# Mutating a helical minibinder against a SnoaL-like protein

Target, a SnoaL-like domain-containing protein from Actinomycetota: MGSDDVETVRSIYEAFARGDVDAVFAAMVDDIEWDESPGMPYGGVYHGREEIVSKVFGPILTDVDGFTAEPDEILPLGEDRVFAQGRHGGRGARGPVDARFVHLWTVRDGKVTRYQQLADTQRFREAVGR

Starting minibinder, 84 residues: QSDSDDAREQVELLLEILEALVEQAGDEELEEKYEGVKEDIRRFLREAEDNPEHAEEVMHEVNEQAMPFIEELVERRKERQRQQ

Structure prediction before any mutation:
Amino acid sequence: MGSDDVETVRSIYEAFARGDVDAVFAAMVDDIEWDESPGMPYGGVYHGREEIVSKVFGPILTDVDGFTAEPDEILPLGEDRVFAQGRHGGRGARGPVDARFVHLWTVRDGKVTRYQQLADTQRFREAVGR
Amino acid sequence: QSDSDDAREQVELLLEILEALVEQAGDEELEEKYEGVKEDIRRFLREAEDNPEHAEEVMHEVNEQAMPFIEELVERRKERQRQQ
């Protein structure tokens, strides 16, 4: 149970790294709740693929050249949670992103139902200038 | 007020994550350290609530304190997993 959920989350990071957005959302329920840290320029709570792409992924890829999310650790956390810790990479208009993140994924029946983020939002804002 | 509401929500999420990581680490020394870290984070939250125009700066301090401790918890968990 827990190790399968960790591999589900790992597959999302791998899909994101290769730009396979279809694979990212195939691992999630249709009404996935995406809680982007309120300190980020894209902060808010979004539901479903269309909102997440238009309000989060699109703007990030516009602001950051070579954007990455590279987990250093992916661990089960409690009952249905997966904790991930790592770094965002890429280059914004004002410099390298290089910001630590913590992501918390909720996984039920093999699909992600919720994403939450704690990030070094100051570093991110400094890199993008927003 | 809304900046301090955002800070409270982030602190609550952070503490939820830290509680679970500390429990999973199962290390008495880290449990004691966590009590100090938790008190520091709550003090920063009170500062953010008292000074909403500075909440973003205060939450930066919270993150600077929390990320190294999270890394320590993860590393200690890995060390304990290697022990039979």

The binder laid helices 1 and 3 across the target's strands, covering hydrophobic Leu77, Phe83, Val102, Leu104 and Leu118. Around these lay the target's charged Glu73 and Arg100, a loop containing Pro38, and a helix bearing Gln122 and Arg125.

All structures and binding effects here came from computation, not experiment. Each candidate was compared with the parent sequence, the best design up to that point.

## The hydrophobic strands and their borders

The first candidate was S2P/I17V/M67L. Binder Ser2 had no steady contact, Ile17 touched target Phe83 and Leu104, and Met67 lay against target Arg100, Val102 and Leu118. The combination was expected to enhance affinity and became the parent sequence. Pro2 grazed the target's Pro38 loop, Val17 kept Phe83, and Leu67 met Arg100, Ala119 and Asp120. Compact hydrophobic side chains may have fitted better, though no mutation was tested alone.

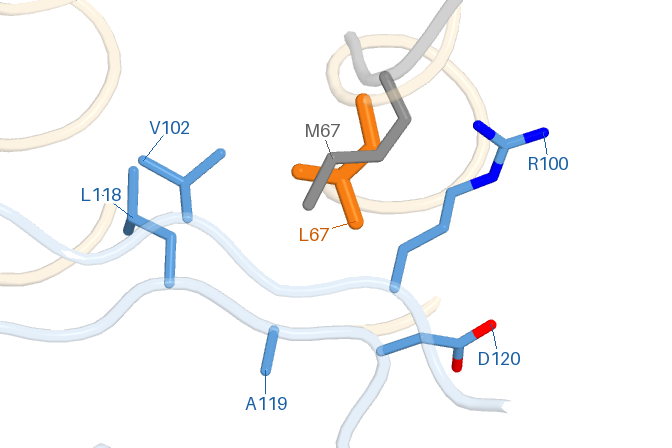
M67L beside target Arg100, Val102, Leu118, Ala119 and Asp120, with the old side chain gray, the new one orange and target residues blue. Throughout, dashed lines are the polar contacts of just the one model drawn; the discussion ignores those that don't recur across predictions.

V17S/H60S/N63F altered the binder's contacts with target Phe83 (Val17), Gln122 (His60) and the Ala119 backbone (Asn63). Affinity was expected to fall sharply. Ser17 touched target Leu104 instead, Ser60 hydrogen-bonded to Thr121 and Gln122, and Phe63 spread across Arg100, Val102 and Leu118. That added surface perhaps could not repay a lost backbone hydrogen bond and a polar serine among hydrophobic residues.

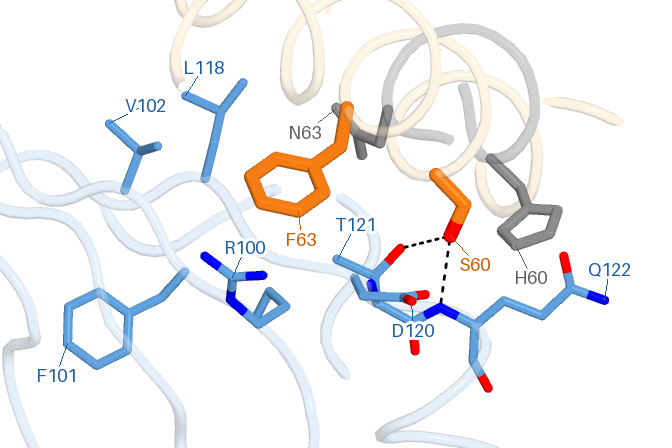
N63F and H60S with target Arg100, Val102, Leu118, Thr121 and Gln122.

E56S/E71Y/K78Y replaced binder residues that formed salt bridges with target Arg125, Arg100 and Glu73, respectively. These mutations were expected to reduce affinity greatly. Ser56 lost contact, Tyr71 reached target Gln85, Gly86 and Arg100, and Tyr78 rested on Glu73. The tyrosines' contacts were probably poor substitutes for charge pairing.

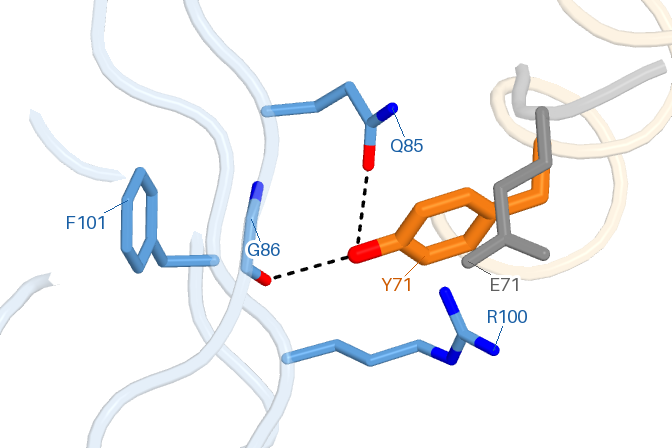
E71Y with target Gln85, Gly86 and Arg100.

In P2G/V17R/L67M, the outgoing binder residues were Pro2 by the target's Pro38 loop, Val17 on Phe83, and Leu67 by Arg100. A large loss of affinity was predicted. The binder shifted, Gly2 lost contact, and Met67 lay across target Val102 and Leu118. Arg17 reached the target's Pro76 backbone but put a charge among Leu75, Leu77 and Phe83, a likely cost.

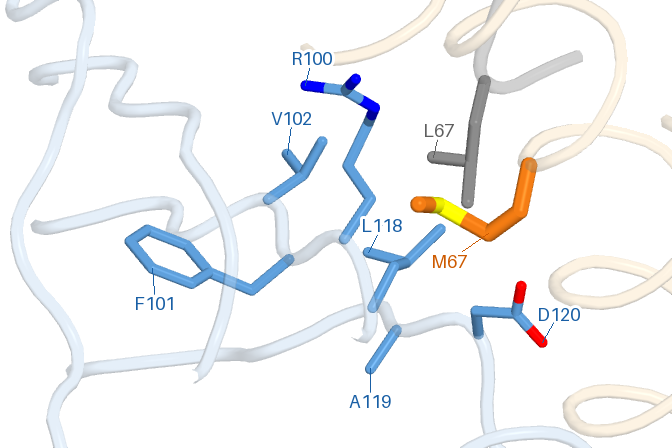
L67M with target Arg100, Phe101, Val102, Leu118 and Ala119.

V17I/E56R/L67P revisited binder Val17 and Leu67 along with Glu56, the partner of target Arg125. This candidate was expected to bind far more weakly. Ile17 touched target Leu77, Phe83 and Leu104, but Arg56 found no partner and Pro67 kept only Arg100. Proline, lacking a backbone NH, may have strained helix 3, while Arg56 could have been repelled by target Arg125.

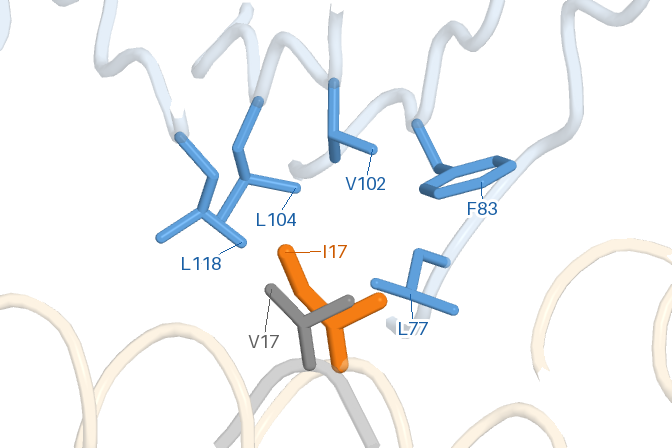
V17I with target Leu77, Phe83 and Leu104.

## The target helix and the neighboring strands

Q24L/E56Q/H60Y changed binder Gln24, hydrogen-bonded to the target's Pro76 backbone, Glu56, paired with Arg125, and His60, against Gln122. It was expected to enhance affinity and became the new parent sequence. Leu24 only brushed target residues 75–77, and Gln56 brushed Arg125. Tyr60 covered target Thr121 and Gln122, and binder Pro68 gained contact with Arg100. The larger ring may have helped, but the contacts did not clearly explain the gain.

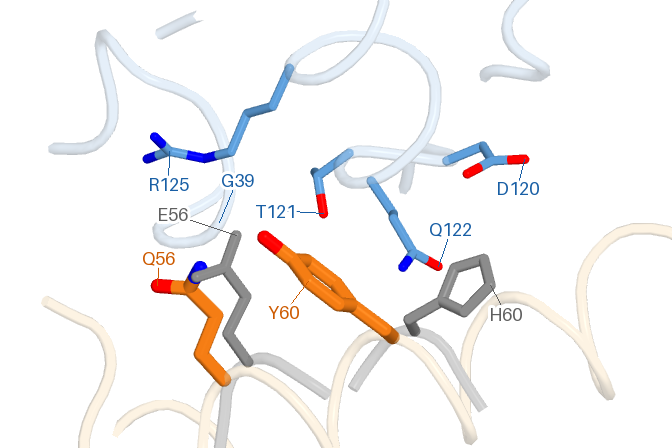
H60Y and E56Q with target Thr121, Gln122 and Arg125.

Next came L13Y/L14I/E71Y. Binder Leu13 sat on target Leu104, Gln116 and Leu118, Leu14 on Leu118, and Glu71 now paired with both Arg87 and Arg100. Expected affinity dropped steeply. In a shifted pose, Tyr13 traded target Leu118 for Arg114, Ile14 kept Leu118, and Tyr71 merely leaned on Arg100. Extra bulk at 13 and lost charge at 71 were both plausible causes.

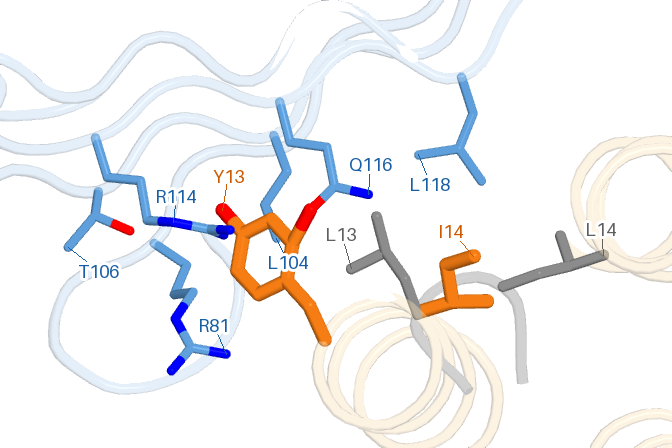
L13Y and L14I with target Leu104, Arg114, Gln116 and Leu118.

L67Y/P68E/E71K changed a cluster of binder residues that all contacted target Arg100. It was expected to reduce affinity severely. The binder moved, with Tyr67 against target Arg100 and Val102, while Glu68 and Lys71 made no steady contact. Placing a positive charge near the target's arginines probably contributed.

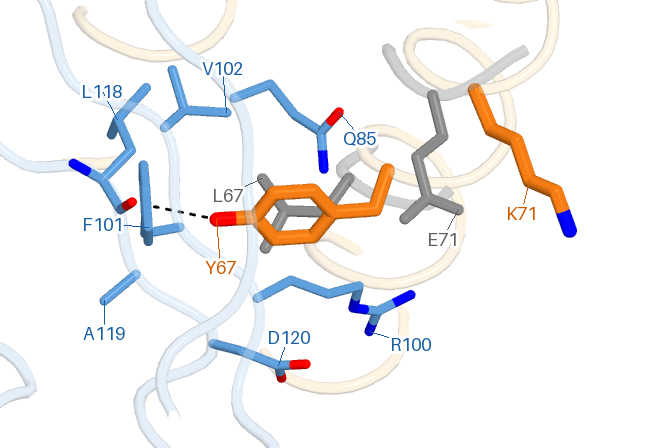
L67Y and E71K with target Gln85, Arg100 and Val102.

A20I/Y60S/I70S replaced binder Ala20 on target Leu77, Tyr60 on Thr121 and Gln122, and Ile70 on Phe83 and Val102. Affinity was expected to stay about the same, and the parent sequence was retained. Ile20 kept target Leu77, Ser60 hydrogen-bonded to the Gln122 backbone, and Ser70 made only faint contact. Binder Gln56 newly reached target Pro38 and Gly39, so gains may have offset losses.

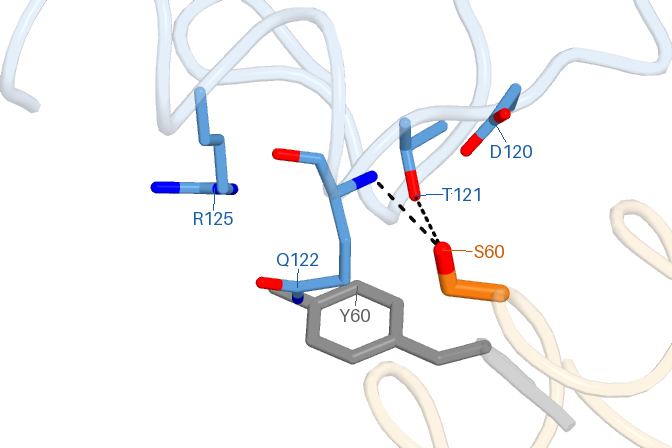
Y60S with target Thr121, Gln122 and Arg125.

## Binder helix 1 and its partners on helix 3

L13Y/A20V/N63L involved binder Leu13 over target Leu104 and Leu118, Ala20 on Leu77, and Asn63, bonded to the Ala119 backbone. The prediction was a large reduction in affinity. The binder repositioned, taking Tyr13 toward target Asp35 and Pro38, Val20 to Leu104 and Leu63 to Asp120. Tyrosine may have fitted the leucine's site poorly, and Leu63 could not supply the side-chain hydrogen bond.

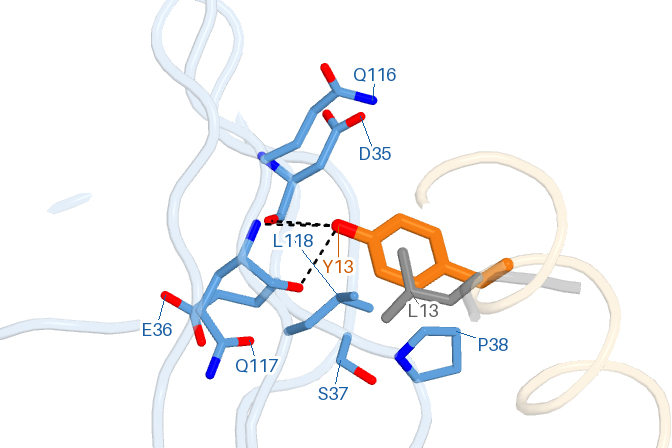
L13Y with target Asp35, Ser37, Pro38, Gln117 and Leu118, the old binder laid onto the new pose.

Before E16K/N63Q/V74M, binder Glu16 paired with target Arg81, Asn63 bonded to Ala119, and Val74 touched Glu73 and Phe83. The mutations were expected to reduce affinity. Gln63 kept its backbone bond and added target Thr121, and Met74 kept the valine's partners. Lys16 lost contact, however, and binder Leu13 and Val17 left target Leu104. The charge reversal was a likely contributor.

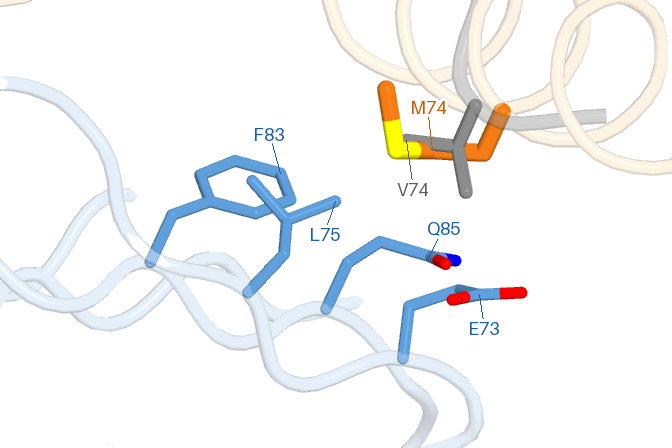
V74M with target Glu73 and Phe83.

L13A/V17L/L24M ran along binder helix 1, where Leu13 and Val17 shared target Leu104 and Leu24 skimmed residues 75–77. Much lower affinity was expected. The pose changed, leaving Ala13 with only a backbone hydrogen bond to target Gln116, Leu17 on Leu104 without Phe83, and Met24 on Leu77. Alanine was probably too small to hold the helix in place.

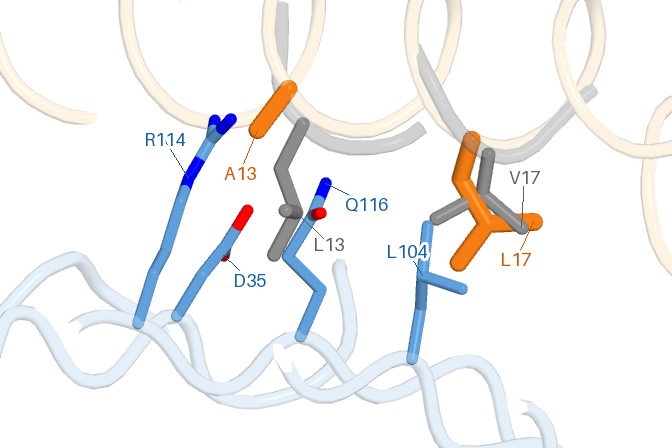
L13A and V17L with target Leu104 and Gln116, the old binder laid onto the new pose.

L13Y/L14F/V74H put rings in place of binder Leu13 and Leu14, both on target Leu118, and Val74, on Glu73 and Phe83. It was expected to reduce affinity heavily. The binder could not be placed reliably, so its new contacts were unknown. Crowding was a possible explanation.

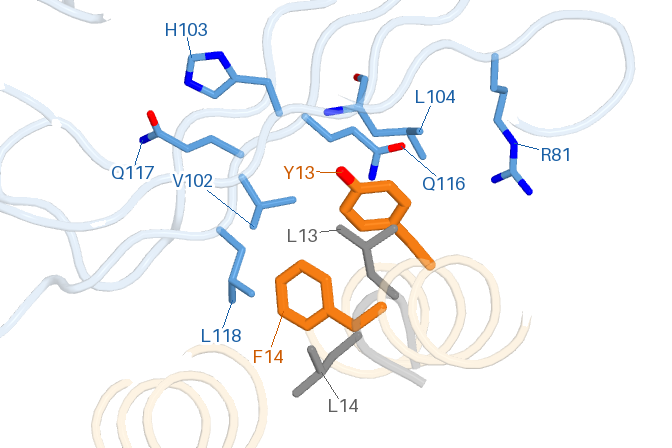
L13Y and L14F with target Leu104, Gln116 and Leu118.

## The rim of the site

E16L/Y60H/E71Q replaced binder Glu16, paired with target Arg81, Tyr60, on Thr121 and Gln122, and Glu71, paired with Arg87 and Arg100. Predicted affinity was far below that of the parent sequence. Leu16 grazed target Arg81 and Leu104, His60 hydrogen-bonded to Asp120, and Gln71 to Gln85. These neutral contacts seemingly could not replace the salt bridges.

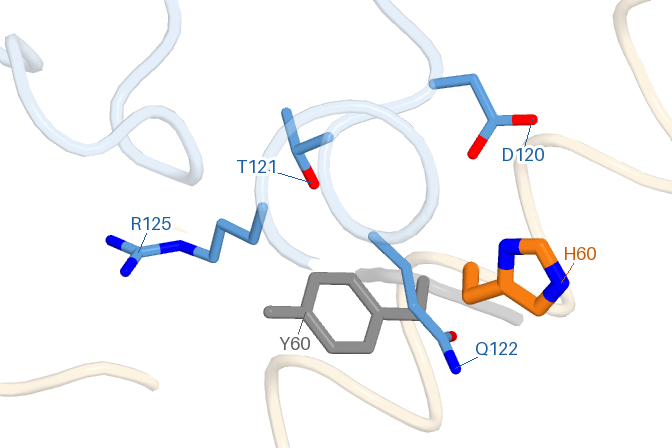
Y60H with target Asp120, Thr121 and Gln122.

In E16L/Q56G/V74I, the binder gave up Glu16 by target Arg81, Gln56 at the edge of Arg125, and Val74 on Glu73 and Phe83. This was expected to weaken binding greatly. Leu16 lay against target Arg81 without pairing charges, Gly56 lost contact, and Ile74 kept the same partners. The missing salt bridge and glycine's low helix propensity may both have mattered.

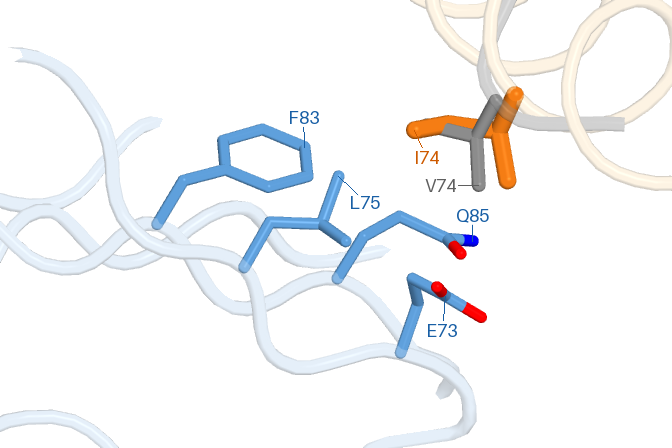
V74I with target Glu73 and Phe83.

D6S/A20F/R77K changed binder Asp6 on target Pro38, Ala20 on Leu77, and Arg77, which paired with Glu73 and touched Leu75. A reduction in affinity was expected. Ser6 scarcely reached target Pro38, Phe20 covered Leu75 and Leu77, and Lys77 kept the salt bridge but lost Leu75. Thinner contact at 6 and 77 perhaps outweighed the added ring.

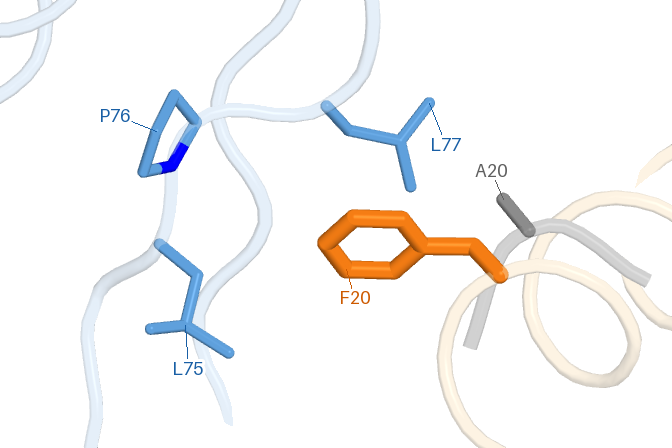
A20F with target Leu75, Pro76 and Leu77.

## What this target wants from a binder

The best design carried S2P/I17V/M67L and Q24L/E56Q/H60Y. Its interface was modelled with confidence, and it was expected to enhance affinity greatly over the start.

Final sequence: QPDSDDAREQVELLLEVLEALVELAGDEELEEKYEGVKEDIRRFLREAEDNPEHAQEVMYEVNEQALPFIEELVERRKERQRQQ

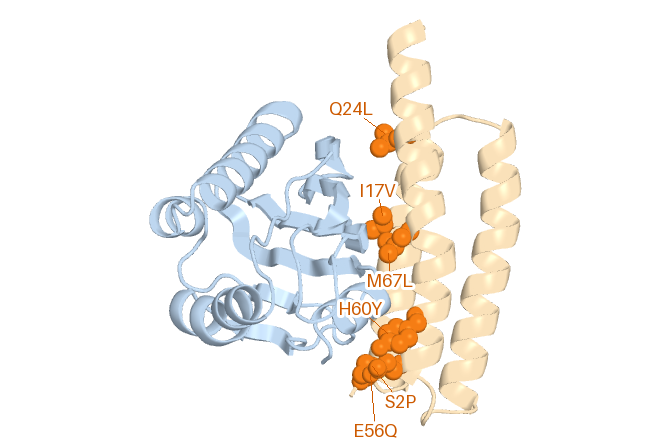
The whole final complex, with the target pale blue, the binder pale orange and side chains that differ from the start as orange spheres.

Because mutations came in groups, each single-position preference remained an inference. The predictions favored moderately sized aliphatic side chains over the target's hydrophobic strands: binder Leu13, Leu14, Val17 and Leu21 across target Leu77, Phe83, Leu104 and Leu118, with Leu67 beside Arg100 and Val74 on Phe83.

At the rim, they favored binder Glu16 facing target Arg81, Glu71 facing Arg87 and Arg100, Arg77 facing Glu73, and Asn63 bonded to the Ala119 backbone. Binder positions 20, 60 and 70 seemed more flexible, tolerating Ile, Ser and Ser together, and the salt bridge from position 56 appeared dispensable.

The predictions argued against tyrosine or alanine at binder position 13, polar or charged residues at 17, hydrophobic replacements at 63, proline or tyrosine at 67, and removing the negative charge at 16 or 71.